A phenylalanine lay amid the threonines and valines of the strands that formed the binding site on the minor tail protein, the only aromatic residue in that patch. A nanobody directed at this surface was varied in successive trials, each made on the best design so far, termed the parent. Structures were computed rather than measured, and every verdict on binding came from a prediction of the interface.

The target, possibly a single domain of the protein, was: MAEGWTKDPGAKLDYHFDWIRWLEAGESITTSTFEVTAGLTVENTENVATNTTVWLSGGQRGQAYTITNRVVTSAGRIDERSAILRVRDR

The starting nanobody was: QVQLQESGGGLVQAGGSLRLSCATSTHLYNLAAVAWFRQAPGKEREFVAVLRLLLDKSDYANSVKNRFTISRDNAKNTVYLQMNSLKPEDTAVYYCAAAQLVVDADNPKSYNNWGQGTQVTVSS

Predicted complex (target, then binder):
């Protein structure tokens, strides 16, 4: 099930995928890739410890956008997660 | 930094076929998209096709739809562009591009890694 996120149209916010329960002891994220539905602006991305982060702005009020994150680990494991961002009125 | 190397360009008669290759210096799992763009002299760089790796989808410019096919070989870290039914207007330098983050896959500004290009010339 995709994670649910929200933002106001004018907000610029950071959103996180938390990989800690999926990672094994001593395992770290080595690469992180993103795809984001057109209409949002990606301001920045980062990986810190067991989290991957995307900073998002823009979007049209009342629209939903999908953010997909794929990670590759120090053990060569690969997985993907998605979140749905809804840009709300007000 | 991801390095990209195109190959497979050349001179071909109209109606002919070519297959371009884009070898990447990294596993394709480390990329969100690999795309082909082309540029004829005096013109802007134009979107041709993209393999959206996280979505496992391909998209094409209308001018090449049904004639070109983008595909991949993960074991070789290589993306291909099969070009069939070539026309003189397909003459251009073809560039491979890759990105670790994709928002607008047919915009060249979405890509932060580019190859050197390979010339395709289609004679009438």
């Amino acid at each position: 099930m995709a994670e649910g996120w929200t933002k106001d149209p004018g907000a610029k916010l950071d959103y996180h995928f938390d990989w800690i329960r999926w990672l094994e002891a001593g395992e770290s994220i080595t690469t992180s890739t993103f795809e984001v539905t057109a209409g949002l602006t990606v301001e920045n991305t980062e990986n810190v410890a067991t989290n991957t982060t995307v900073w998002l702005s823009g979007g049209q009020r009342g629209q939903a956008y999908t953010i997909t994150n794929r990670v590759v680990t120090s053990a060569g494991r690969i997985d993907e997660r998605s979140a749905i961002l809804r840009v709300r009125d007000r | 930094q991801v390095q990209l190397q195109e190959s497979g360009g050349g001179l071909v008669q109209a109606g002919g076929s070519l297959r371009l290759s884009c070898a990447t210096s990294t596993h394709l799992y480390n990329l969100a998209a690999v795309a082909w763009f082309r540029q004829a002299p005096g013109k802007e760089r134009e979107f041709v096709a993209v393999l959206r790796l996280l979505l496992d989808k391909s998209d094409y410019a209308n001018s090449v739809k049904n004639r070109f096919t983008i595909s991949r070989d993960n074991a070789k870290n290589t993306v291909y562009l099969q070009m069939n039914s070539l026309k003189p207007e397909d003459t251009a330098v073809y560039y491979c591009a890759a990105a670790q983050l994709v928002v607008d896959a047919d915009n060249p500004k979405s890509y932060n890694n580019w190859g050197q290009g390979t010339q395709v010339t289609v004679s009438s």

Residues were numbered sequentially along each chain, without an antibody scheme. In the binder's CDR3, Q100 and V102 formed backbone hydrogen bonds with target F34, and V102 also with target V36. Binder L101 lay against target F34 and V42, and binder V103 against the same valine. In CDR2, L54 nestled among target T33, F34, E35, T68 and R70, and the L53 backbone hydrogen-bonded to that arginine. Target E35 formed a salt bridge with binder R52 and touched binder L55. In CDR1, Y29 rested on target I78 and N30 hydrogen-bonded to target T31.

The first trial, L53->F, L55->G and V103->N, scored far below the parent. No reliable complex was predicted. Glycine removed the side chain beside target E35 and asparagine put a polar group where valine had met target V42, so either may have contributed.

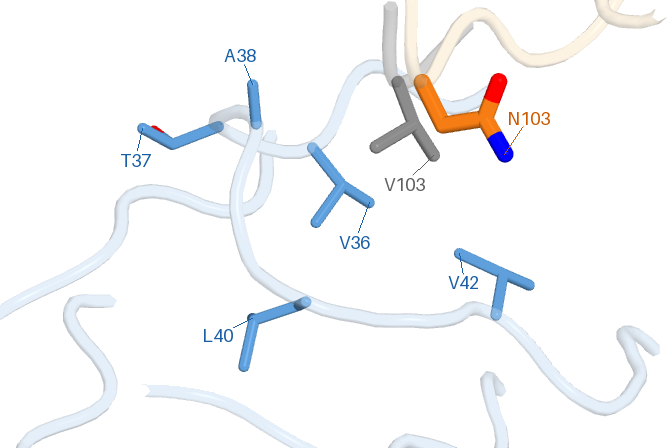
V103->N is overlaid on the parent's pose, with the old side chain gray, the new one orange, and target residues including V36, L40 and V42 blue. Dashes in these pictures mark polar contacts in a single prediction; the discussion ignores those that don't recur across predictions.

Y29->R, R52->L and L101->D made the nanobody much less likely to bind, by the model. Its placement became uncertain. Plausible causes were the removal of the charge paired with target E35 and the arrival of a carboxylate, which is costly to bury, beside hydrophobic target F34 and V42.

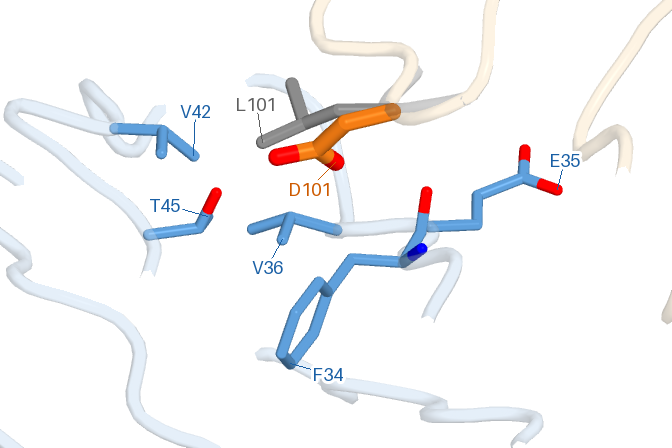
L101->D is overlaid on the parent's pose near target F34, V42 and T45.

The combination Y29->F, L53->I and L54->I was computed to be strongly unfavorable. These edits only removed a hydroxyl and shifted two side-chain branch points, yet no dependable pose emerged. The parent's contacts did not explain so large an effect.

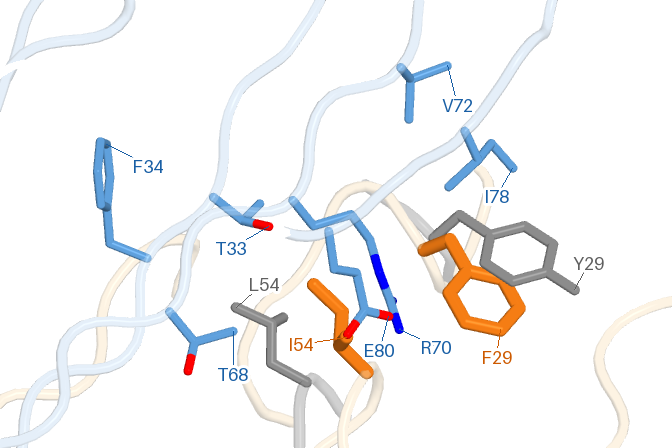
L54->I and Y29->F appear in the parent's pose with target T33, R70 and I78.

With L54->I, V102->I and V103->Y, the design scored below the parent. It could not be placed with confidence. The largest change in bulk was the tyrosine next to target V42, although this trial alone could not single it out.

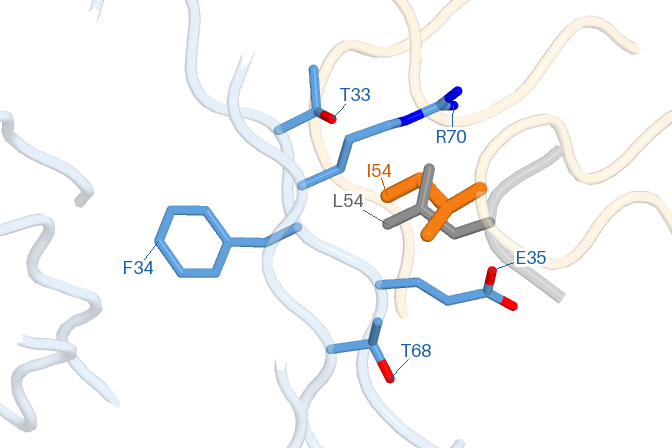
L54->I is shown among target T33, F34, E35, T68 and R70.

Y29->H and A32->L were expected to reduce affinity sharply. Binder A32 had only grazed target T33, F34 and E35, and leucine may not have fitted there, while histidine offered target I78 a more polar ring. Without a trustworthy pose, both readings remained conjecture.

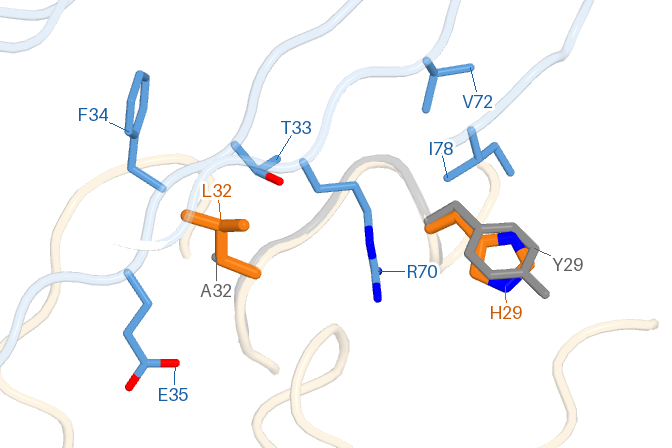
Y29->H and A32->L are overlaid on the parent's pose near target T33, F34 and I78.

L55->K with L101->A scored about level with the parent, which was retained. The lysine left target E35 to touch and hydrogen-bond with target T68. The alanine kept target V42 but no longer reached F34. Nearby, binder V103 gained target V36 and A38, and binder Q100 lost target T33, so gains and losses may have cancelled.

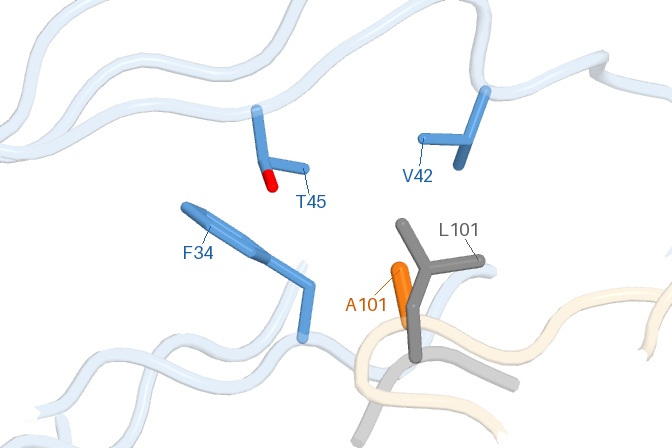
L101->A is shown beside target F34, V42 and T45.

By the model, L31->I and L53->I left binding far less likely. The pose was unresolved. Binder L31 had scarcely reached the target and L53 had bonded through its backbone, so an effect of beta-branched side chains on loop shape seemed more plausible than lost packing.

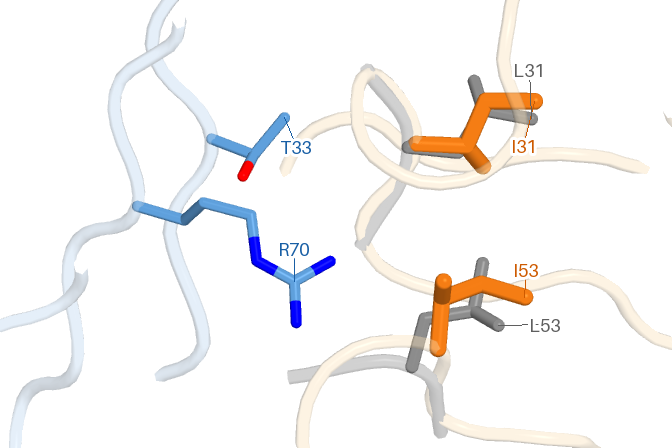
L31->I and L53->I appear in the parent's pose with target T33 and R70.

The trial of Y29->D, L55->F and L101->H scored far below the parent. No credible arrangement was found. Polar groups replaced the partners of target I78, F34 and V42, which probably suited those nonpolar residues poorly, and the ring introduced near target E35 may have added crowding.

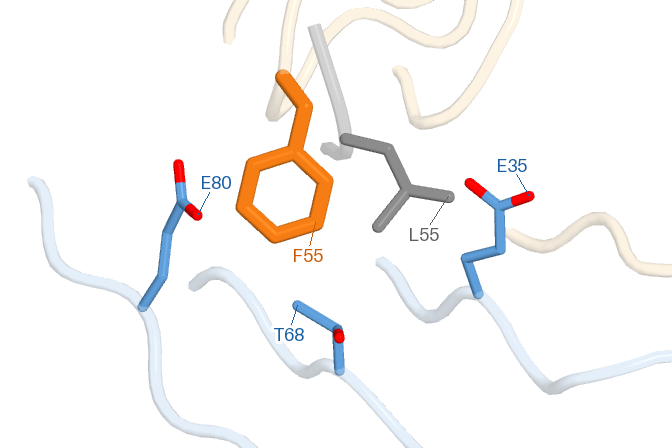
L55->F is overlaid on the parent's pose near target E35, T68 and E80.

R52->G and L55->M were computed to be highly unfavorable. Both positions had engaged target E35, and the variant had no well-defined pose. Loss of the salt bridge was the simplest inference, though the arginine was never edited alone.

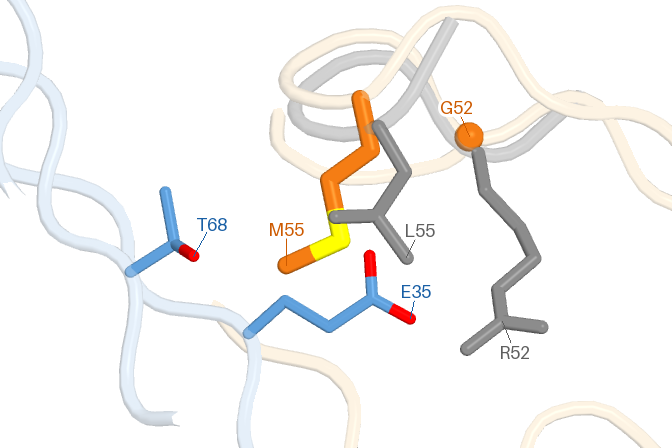
L55->M and R52->G appear in the parent's pose with target E35 and T68.

A large reduction in affinity was expected from Y29->W and V102->R. Although arginine might have paired with target E35, no convincing complex formed in the prediction. The longer side chain may have disturbed backbone pairing with target F34 and V36, or tryptophan may have been too bulky beside target I78.

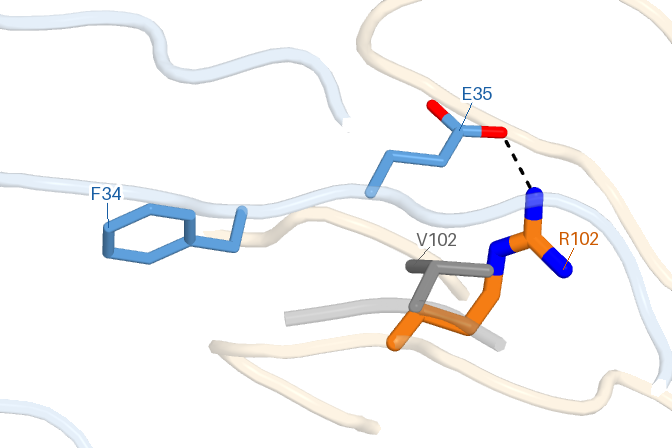
V102->R is shown beside target F34 and E35.

L54->I and V102->I scored above the parent and were carried forward. Binder I54 kept all the leucine's target neighbors, and I102 preserved the backbone bonds and the contact with target E35. Binder V103 gained target V36, while binder Q100 lost target T33. The benefit presumably lay in subtle fit. This variant differed from the fourth trial only in lacking V103->Y, so that tyrosine had been unfavorable in this background.

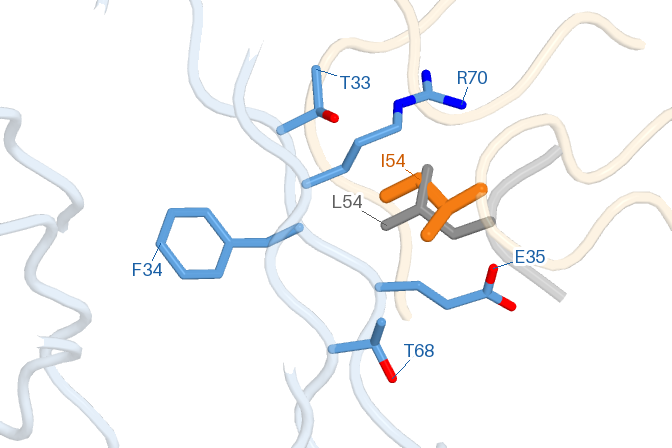
L54->I is shown with target T33, F34, E35, T68 and R70.

L101->A and V103->Y made binding more likely, by the model, and gave the next parent. Where valine had touched target V36 and A38, tyrosine lay along target L40, T41 and V42. The alanine kept target V42 and gave up F34. Only that alanine distinguished this design from the fourth trial, suggesting that a small residue at binder position 101 made room for the ring.

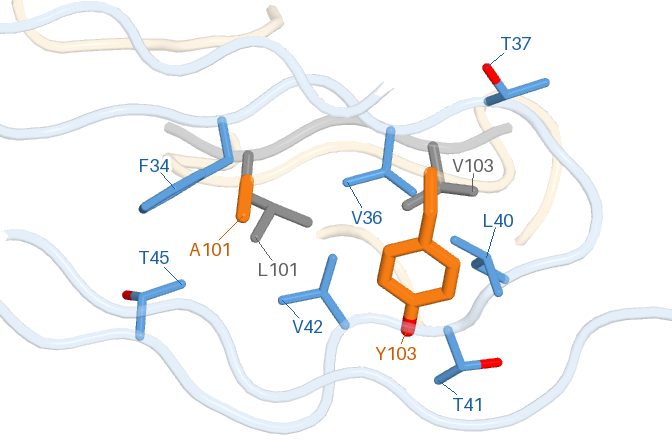
V103->Y and L101->A are shown against target F34, L40, T41 and V42.

Y29->G, I54->Y and A101->L were computed to be very unfavorable. No pose could be trusted. Tyrosine may have overfilled the space between target T33 and R70, glycine offered target I78 no side chain, and the restored leucine may again have competed with binder Y103.

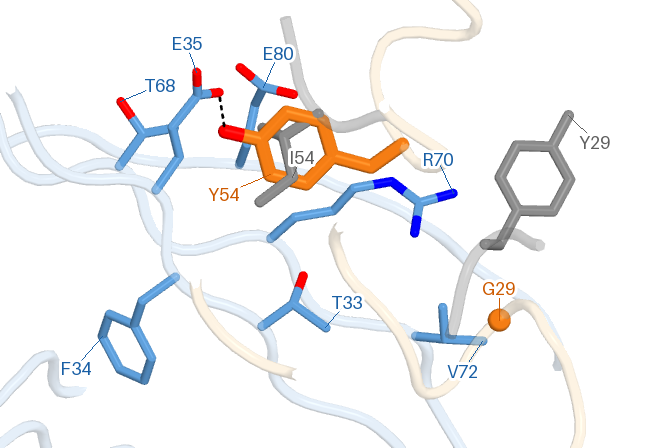
I54->Y and Y29->G are shown near target T33, T68, R70 and V72.

The variant bearing Y29->N, A101->S and I102->M scored far below the parent. Its position on the target was undetermined. More polar partners for target I78 and V42, or a flexible methionine in the backbone-paired segment, could each have been responsible.

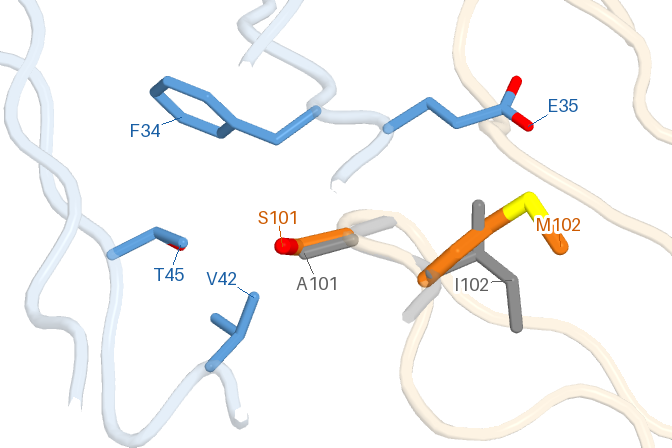
I102->M and A101->S are overlaid on the parent's pose near target F34, E35 and V42.

L55->K, I102->V and A105->P were expected to leave affinity about unchanged, and were not kept. Lysine again traded target E35 for T68, valine maintained the backbone bonds, and binder Y103 gained target V36. Binder position 105 made no consistent contact as either residue. The central interactions thus survived, in keeping with the outcome.

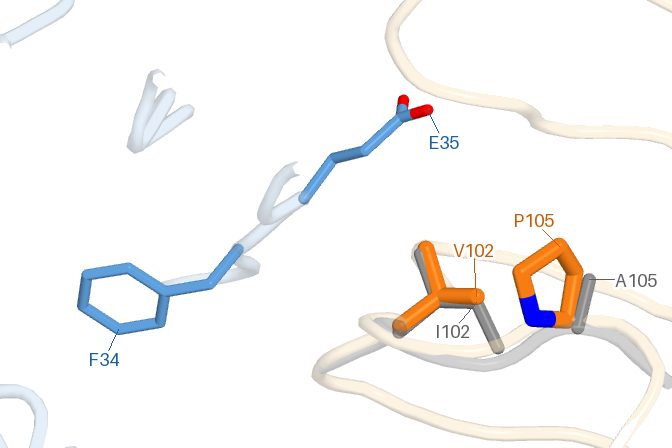
I102->V and A105->P are shown with target F34 and E35.

Y29->V, L53->F and L55->I were computed to be favorable, and this design became the parent. Binder position 29 shifted from target I78 to V72, F53 retained the backbone bond to target R70, and I55 stayed against target E35. Binder A101 gained target F34 and Y103 gained target V36, while binder R52 lost its packing against target E35 but kept the salt bridge. A small resettling of the whole interface seemed likely, and no single edit could be credited.

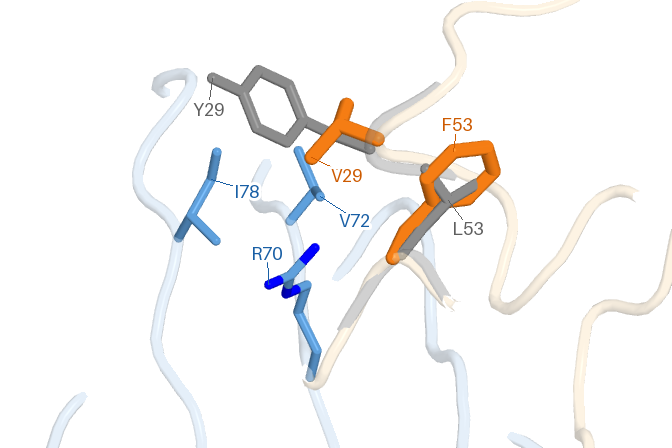
Y29->V and L53->F are shown near target R70, V72 and I78.

After I54->K and Y103->H, the model rated binding much less likely. It found no reliable orientation. Lysine would have brought a positive charge into a close-packed site beside target R70, and histidine offered less nonpolar surface to target V36, L40 and V42.

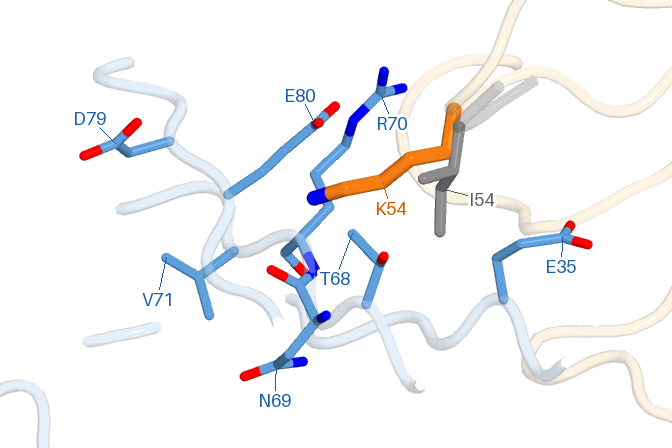
I54->K is overlaid on the parent's pose near target E35, T68, R70 and E80.

V29->T and A101->Y scored far below the parent. Threonine moved from target V72 to I78, and tyrosine kept target F34 and V42 while adding T45. The contacts alone did not explain the drop, although it fitted the idea that bulk at binder position 101 was poorly tolerated alongside Y103.

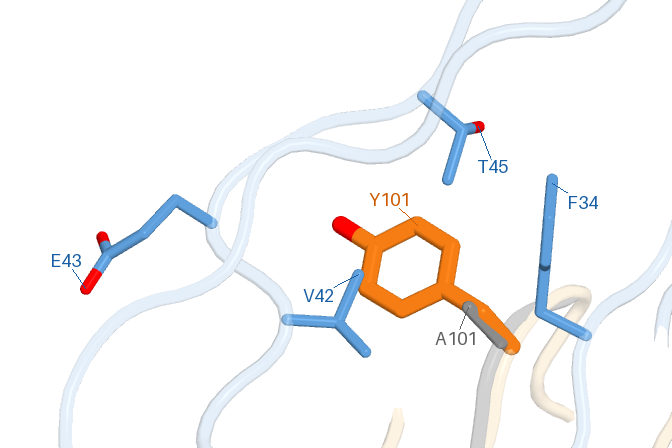
A101->Y is shown beside target F34, V42 and T45.

I54->L with Y103->G was expected to reduce affinity. Leucine met the same target residues as isoleucine, whereas glycine only brushed the stretch from target V36 to V42 that tyrosine had covered. Loss of the ring was therefore the likelier cause.

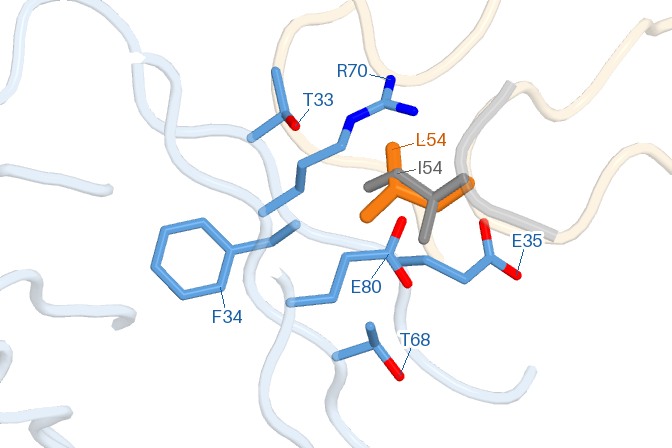
I54->L is shown among target T33, F34, E35, T68 and R70.

The best design overall carried Y29->V, L53->F, L54->I, L55->I, L101->A, V102->I and V103->Y. It scored far above the starting nanobody, and its interface was predicted with confidence.

Its sequence was: QVQLQESGGGLVQAGGSLRLSCATSTHLVNLAAVAWFRQAPGKEREFVAVLRFIIDKSDYANSVKNRFTISRDNAKNTVYLQMNSLKPEDTAVYYCAAAQAIYDADNPKSYNNWGQGTQVTVSS

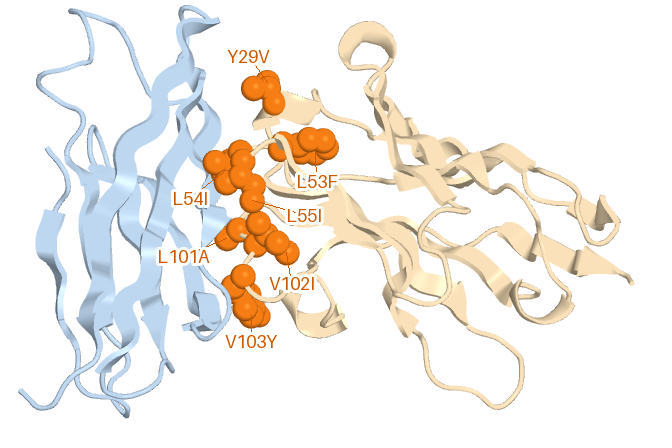
The final complex is shown with the target pale blue, the binder pale orange, and side chains that differ from the start as orange spheres.

The predictions favored a binder that paired its backbone at positions 100 and 102 with target F34 and V36, with isoleucine or valine at 102 and a branched aliphatic residue at 54 between target T33 and R70. They favored tyrosine at binder position 103 over target V36, L40, T41 and V42, provided that binder position 101 was small, as with alanine. Around this core, the best design held the R52 salt bridge to target E35 and the hydrogen bonds from N30 to target T31 and from the F53 backbone to target R70, and its hydrophobic V29, F53 and I55 were favored as a set. Disfavored variants lost binder R52, put charge or a ring at 54, lengthened 102 to arginine or methionine, made 29, 101 or 103 more polar, or paired a bulky 101 with Y103. Because edits came in groups, most of these cautions remained inferences, and the coupling of positions 101 and 103 was the best supported.